Biochemist: The target is a bacterial multi-ubiquitin domain-containing protein, with this sequence: MTIEVDRASAGAPYLAAGQQREIHFRVDGEPCETEHRELTPNQIIKEFGRKDPATHYLVQIEEGHERVSYKDKGNDPIELHDGDSFQVISTGPMPVS

The starting antibody Fv, numbered sequentially along its heavy (H:) and light (L:) chains, is: VH: EVKLQESGGGLVQPGGSMKLSCVASGFTFSSHLMSWVRQSPEKGLEWVAEILSKKKNYATHYAESVKGKFIISRDDSKSRLYLQMNSLRAEDTGIYYCVLDGEGTGLFGYWGQGTSVTVSS VL: DIQLTQSPAFMAASPGEKVTITCSVSSSIEDAGLHWYQQKSETSPKPWIYGASNLESGVPVRFSGSGSGTSYSLTISSMEAEDAATYYCQQDESYPLTFGGGTKLEIK

Predicted starting complex, target first:
Amino acid sequence: MTIEVDRASAGAPYLAAGQQREIHFRVDGEPCETEHRELTPNQIIKEFGRKDPATHYLVQIEEGHERVSYKDKGNDPIELHDGDSFQVISTGPMPVS
Amino acid sequence: EVKLQESGGGLVQPGGSMKLSCVASGFTFSSHLMSWVRQSPEKGLEWVAEILSKKKNYATHYAESVKGKFIISRDDSKSRLYLQMNSLRAEDTGIYYCVLDGEGTGLFGYWGQGTSVTVSS
Amino acid sequence: DIQLTQSPAFMAASPGEKVTITCSVSSSIEDAGLHWYQQKSETSPKPWIYGASNLESGVPVRFSGSGSGTSYSLTISSMEAEDAATYYCQQDESYPLTFGGGTKLEIK
Repeated sequence: MTIEVDRASAGAPYLAAGQQREIHFRVDGEPCETEHRELTPNQIIKEFGRKDPATHYLVQIEEGHERVSYKDKGNDPIELHDGDSFQVISTGPMPVS
Repeated sequence: EVKLQESGGGLVQPGGSMKLSCVASGFTFSSHLMSWVRQSPEKGLEWVAEILSKKKNYATHYAESVKGKFIISRDDSKSRLYLQMNSLRAEDTGIYYCVLDGEGTGLFGYWGQGTSVTVSS
Repeated sequence: DIQLTQSPAFMAASPGEKVTITCSVSSSIEDAGLHWYQQKSETSPKPWIYGASNLESGVPVRFSGSGSGTSYSLTISSMEAEDAATYYCQQDESYPLTFGGGTKLEIK
């Protein structure tokens, strides 16, 4: 492990410097990282959002307040890039518990 | 720590011009969308303009009330955001905030303390 | 333009009371595009709730957000003196980005 500062909020000096083995992104504002170049929305919801893909869908936040909805596309792989940001949105009635 | 510090406000006569500046630190300025939001007692909070990062070719968007009058710009080498305000009217009076959006949330995450603009004859 | 109408414009609540503030949206929007801010006197607004229901870091769990489409709410389950502030809703679904008129909440 050579870099301890890869989680600086913004402005980490090494985000573009070399070929990083991990991709850094956000889910519901929380910093996340993965070695996978592609994940499905359902994988992101479950593994990083810690929510149930059966009752949630993924939205990607694009710069400029644009959104890419992955509703009904939960099993379609998407390519991940450093700085990608996602939100996990409920699709229906929440479980009581 | 993210810091945003506005300057350049003050008193100006109707029809006049003013340029606001915001100095940013604590993040990679060149990688982020930056915005101006203003606040007045009469209109409350009002989004004014935004300018996207270099990755998005510095695209800009403006509120209709300021389109053609205000010019948002940035200097990534100095970590500065600007708002050139022309043809000022009384309804442009307010506190102007420099804003960095919240990562991964789609809301205005970090706000400066604001600079006051008063348009009065 | 999407207009946001907050109700009530002003209210006071005793410690321990439940508080509900509403934000009516002139046309239906996705939850992901509805946000809340808290502003105290002489300070700039602070992000409070994003995507209708997600609390910002450091926001007490007595706060919650709910709603969909054209009707959204911010709820405080048990009012505390520190919750006295003005609360604004905001949409970023379509340009121009717009805010509600604010709800000023005071402690009795």

Structural biologist: All structures and binding effects here are computed, not measured.

Biochemist: The first round changes L:Ala32 to Ile and L:Tyr95 to Phe. The alanine grazes target Arg67, Gln87 and Ile89; the tyrosine hydrogen-bonds to target Gly64's backbone. Is the binder improved?

Structural biologist: It appears not; predicted binding holds level. Isoleucine packs against Arg67 and Ile89, but phenylalanine lacks the hydrogen-bonding hydroxyl. The pose shifts, and H:Thr105 loses its backbone bond to Gln87. Gains and losses may cancel.

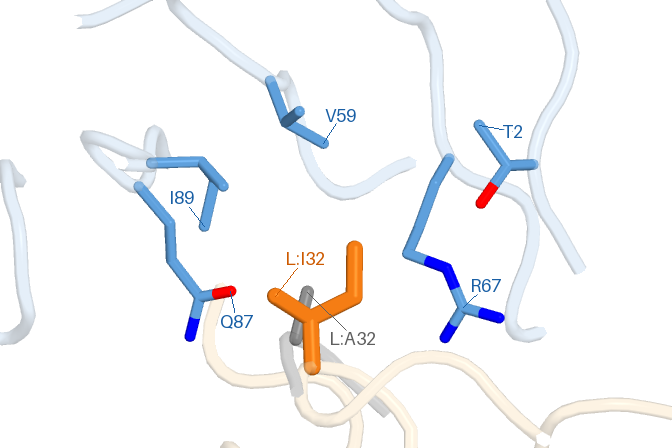
L:Ala32 to Ile near target Arg67, Gln87 and Ile89, with the old side chain gray, the new orange and target residues blue. Here and below, any dashes link polar atoms that lie close in one sampled model; the text counts only contacts that most of the models share.

Biochemist: H:Phe27, in CDR-H1, has no steady target contact. What does H:Phe27 to Tyr do?

Structural biologist: Nothing, by prediction. Tyrosine finds no lasting partner either.

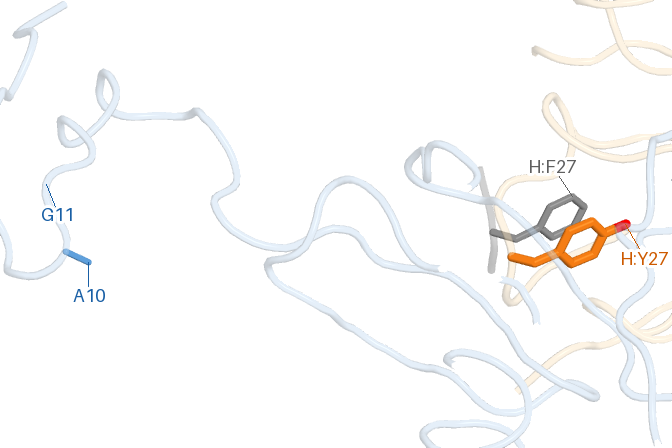
H:Phe27 to Tyr, with target Ala10 and Gly11.

Biochemist: In CDR-H3, take H:Asp101 to Tyr with H:Glu103 to Tyr. The aspartate has no stable contact; the glutamate forms a salt bridge with target Arg26. Up, down or flat?

Structural biologist: Up, as modelled, making this the baseline. H:Tyr101 packs against target Ile61 and His65, and H:Phe108 also reaches His65, while H:Tyr103 only brushes Arg26. The new packing probably outweighs the lost salt bridge, though this round cannot separate the mutations.

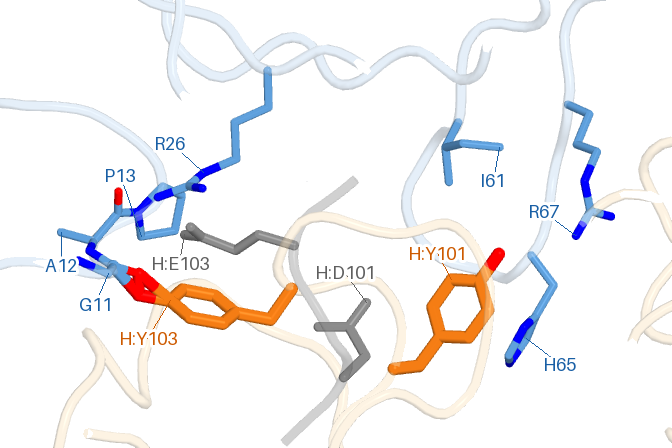
H:Asp101 to Tyr and H:Glu103 to Tyr, with target Arg26, Ile61, His65 and Arg67.

Biochemist: With that ring against Ile61 and His65, does H:Tyr101 to Phe help?

Structural biologist: Apparently not; computed binding is about the same. Phenylalanine keeps His65, although its Ile61 contact and H:Phe108's packing go. The hydroxyl seems dispensable, but tyrosine stays.

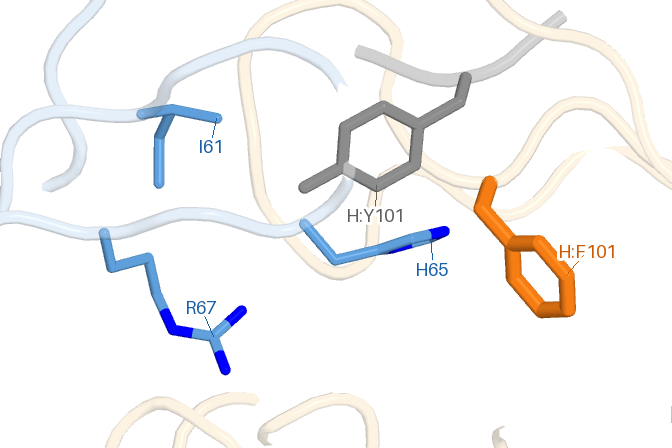
H:Tyr101 to Phe, with target Ile61, His65 and Arg67.

Biochemist: In CDR-L3, L:Glu93 skims target Arg67 and L:Leu97 rests on His65. A verdict on L:Glu93 to Asp plus L:Leu97 to Val?

Structural biologist: Improvement, the prediction says, and both carry forward. Aspartate lightly touches His65 and Arg67; valine still packs on His65. Shorter side chains may fit more comfortably, but the contacts neither explain the gain nor single out either mutation.

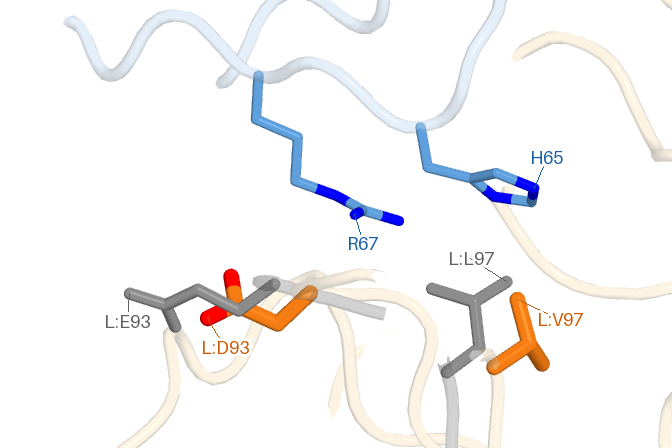
L:Glu93 to Asp and L:Leu97 to Val, with target His65 and Arg67.

Biochemist: Framework residue L:Tyr50 lies against target Asp28 and hydrogen-bonds to it. Is L:Tyr50 to Val up, down or flat?

Structural biologist: Flat in the model, so tyrosine remains. Valine gives up Asp28 and scarcely reaches Gln87, and H:Thr105 loses its bond to Gln87. Those contacts seem to matter little here.

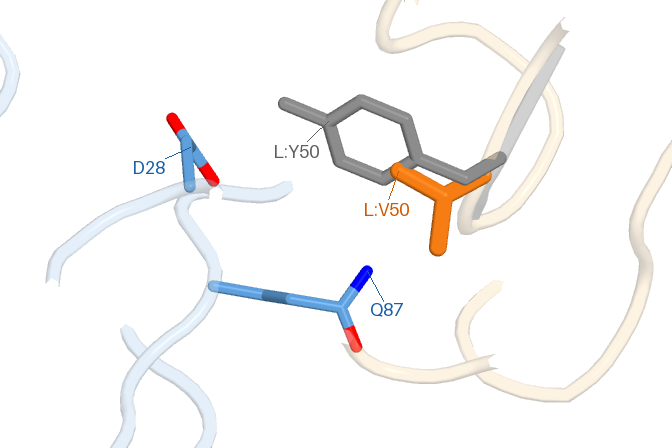
L:Tyr50 to Val, with target Asp28 and Gln87.

Biochemist: H:Gly102, in CDR-H3, makes no persistent target contact. Is H:Gly102 to Ser an improvement?

Structural biologist: It appears so in the prediction, and it joins the baseline. Serine makes no steady contact either, and L:Tyr95 loses its bond to target Gly64, so contacts offer no explanation. Replacing a flexible glycine may steady the loop.

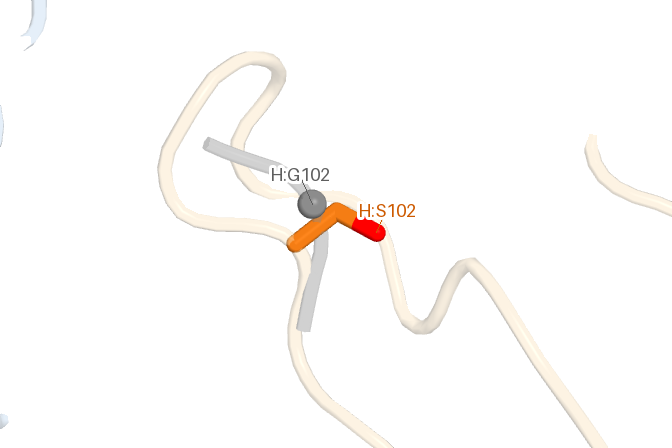
H:Gly102 to Ser, with no target residue close enough to show.

Biochemist: H:Ser31, in CDR-H1, also lacks a steady partner. The effect of H:Ser31 to Ala?

Structural biologist: None is predicted. Alanine is equally unengaged, so serine stays.

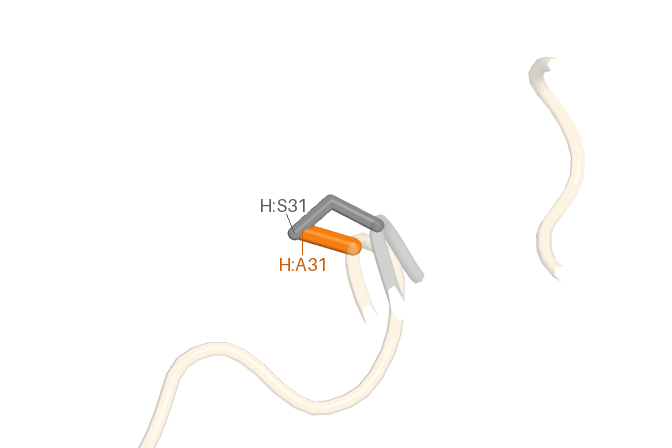
H:Ser31 to Ala, with no target residue within drawing range.

Biochemist: H:Tyr103 now packs on target Glu63 and makes a backbone hydrogen bond with Ser85; H:Thr105 makes one with Gln87. Which way for H:Tyr103 to Trp with H:Thr105 to Gly?

Structural biologist: Sharply down, as computed. Both positions still bond to Ser85 and Gln87, but the Glu63 packing goes. Despite some new contacts elsewhere, L:Glu30 loses target Tyr57 and H:Glu50 stops packing on His65. A bulkier ring or looser loop may disturb the wider fit; either could be responsible.

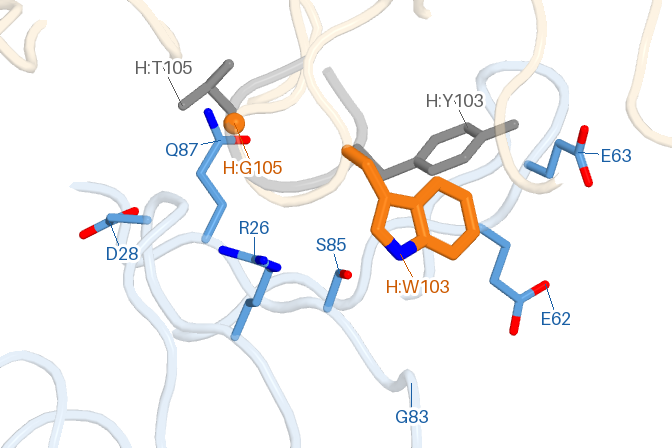
H:Tyr103 to Trp and H:Thr105 to Gly, with target Arg26, Glu63, Ser85 and Gln87.

Biochemist: Back to H:Tyr101, against target Ile61 and His65. Is the binder improved by H:Tyr101 to Asn?

Structural biologist: It appears not; predicted binding worsens greatly. Asparagine hardly reaches His65, and the pose shifts. CDR-H3 trades contacts with target Glu63, Ser85 and Gln87 for Arg26, Gly29 and Gly64. Since phenylalanine is tolerated, the aromatic ring is probably what counts.

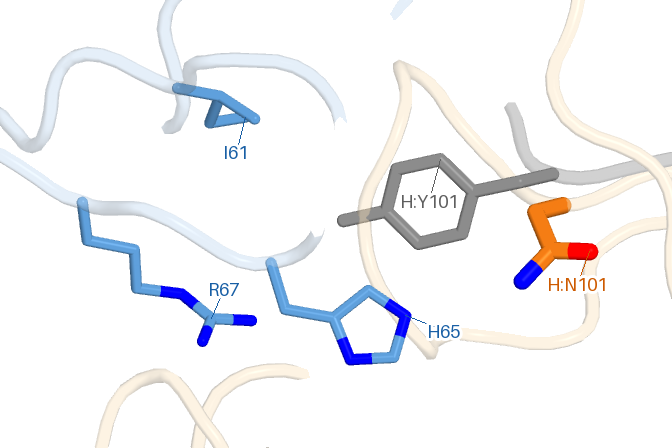
H:Tyr101 to Asn, with target Ile61, His65 and Arg67.

Biochemist: L:Glu30, in CDR-L1, packs against and hydrogen-bonds to target Tyr57. A verdict on L:Glu30 to Lys?

Structural biologist: Decline, and the model makes it steep. Lysine holds no steady contact, though H:Tyr101 gains a bond to Arg67. Losing a hydrogen-bond acceptor for Tyr57 probably hurts, as may placing positive charge near Arg67.

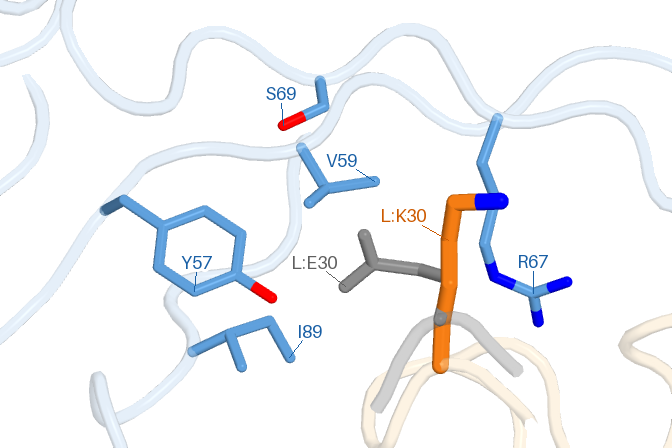
L:Glu30 to Lys, with target Tyr57, Val59 and Arg67.

Biochemist: L:Asp92, in CDR-L3, packs on target His65, hydrogen-bonds to it and Arg67, and forms a salt bridge with Arg67. Up, down or flat for L:Asp92 to Asn?

Structural biologist: Far down, by prediction. Asparagine keeps the packing and hydrogen bonds to both residues, with some neighbouring contacts reshuffled, but cannot form the salt bridge. The shapes are nearly identical, which points to the charge.

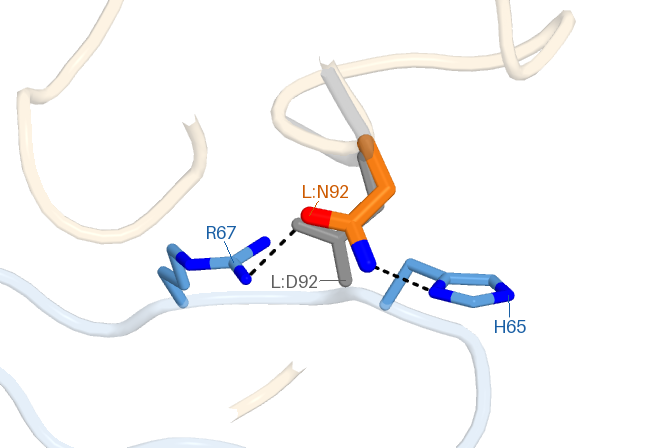
L:Asp92 to Asn, with the old binder overlaid on the new pose beside target His65 and Arg67.

Biochemist: H:Ser53, in CDR-H2, bonds to target Glu63 through backbone and side chain. L:Asn54, in CDR-L2, bonds to target Val88's backbone. Do H:Ser53 to Asn and L:Asn54 to Tyr improve things?

Structural biologist: It seems not; expected binding is much worse. No reliable pose emerges, so the new contacts are unknown. Larger side chains might disrupt these close polar contacts, but neither can be blamed individually.

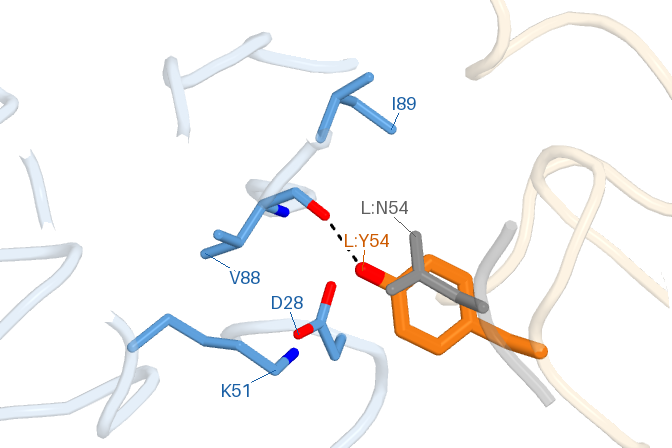
L:Asn54 to Tyr, with target Asp28, Lys51, Val88 and Ile89.

Biochemist: Now L:Tyr50 to Val on the baseline containing H:Ser102, where the tyrosine packs on target Asp28 without a hydrogen bond. In one word?

Structural biologist: Improvement, as predicted, and valine is kept. It only grazes Gln87, but H:Tyr101 and the H:Gly106 backbone gain bonds to Arg67, and H:Phe108 packs on His65. Removing the ring may let CDR-H3 settle. The same mutation was neutral before H:Ser102, so its value seems to depend on that loop.

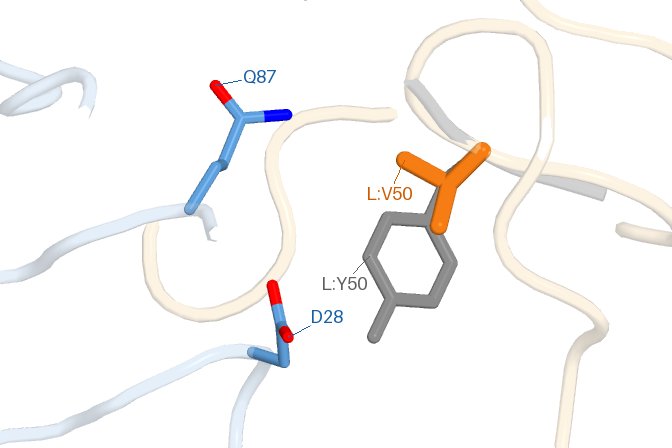
L:Tyr50 to Val, beside target Asp28 and Gln87.

Biochemist: H:Ser31 now brushes target Glu63. Is H:Ser31 to Ala up, down or flat here?

Structural biologist: Computed binding is flat again. Alanine loses that faint contact, which apparently contributes little, and serine stays.

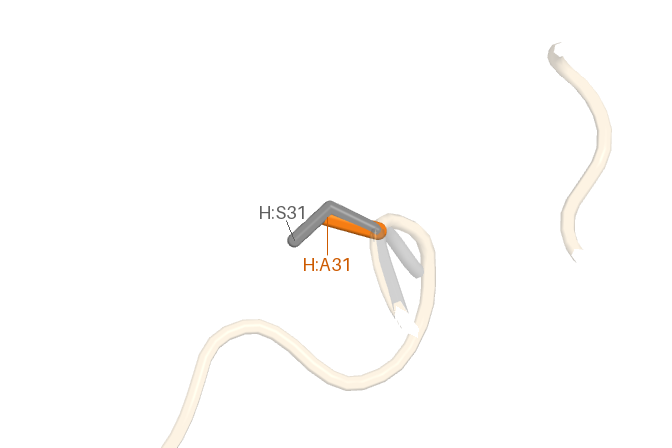
H:Ser31 to Ala, with no target residue near enough to appear.

Biochemist: Which design is best overall?

Structural biologist: The one carrying H:Tyr101, H:Ser102, H:Tyr103, L:Val50, L:Asp93 and L:Val97. It is predicted to bind far better than the start, with a confidently modelled interface. Its sequence is: VH: EVKLQESGGGLVQPGGSMKLSCVASGFTFSSHLMSWVRQSPEKGLEWVAEILSKKKNYATHYAESVKGKFIISRDDSKSRLYLQMNSLRAEDTGIYYCVLYSYGTGLFGYWGQGTSVTVSS VL: DIQLTQSPAFMAASPGEKVTITCSVSSSIEDAGLHWYQQKSETSPKPWIVGASNLESGVPVRFSGSGSGTSYSLTISSMEAEDAATYYCQQDDSYPVTFGGGTKLEIK

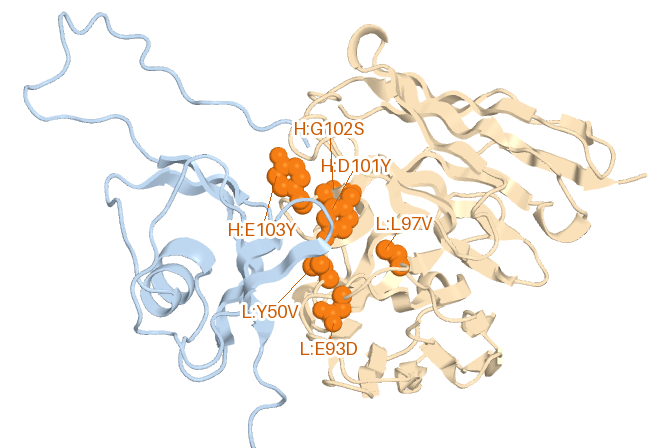
The final complex, with the target pale blue, the binder pale orange and side chains that differ from the start as orange spheres.

Biochemist: What does this target want from a binder?

Structural biologist: The predictions favor surrounding target His65 and Arg67 with an aromatic ring at H:101 and a negative charge at L:92, supported by H:Glu50, H:Phe108, L:Tyr95 and L:Val97. They also favor glutamate at L:30 for target Tyr57.

In the best model, H:Leu33, H:Leu52, H:Ser53 and H:Lys56 hold target Glu63, while the CDR-H3 backbone bonds to Gly29, Arg67, Ser85 and Gln87. L:Ala32 packs on target Val59 and Ile89, and L:Asn54 bonds to Val88. Serine at H:102 is favored, and alongside it the smaller valine at L:50.

The predictions argue against a small polar residue at H:101, neutralizing L:92 or reversing the charge at L:30. They also disfavor two pairs, whose members remain untested alone: H:Trp103 with H:Gly105, and H:Asn53 with L:Tyr54.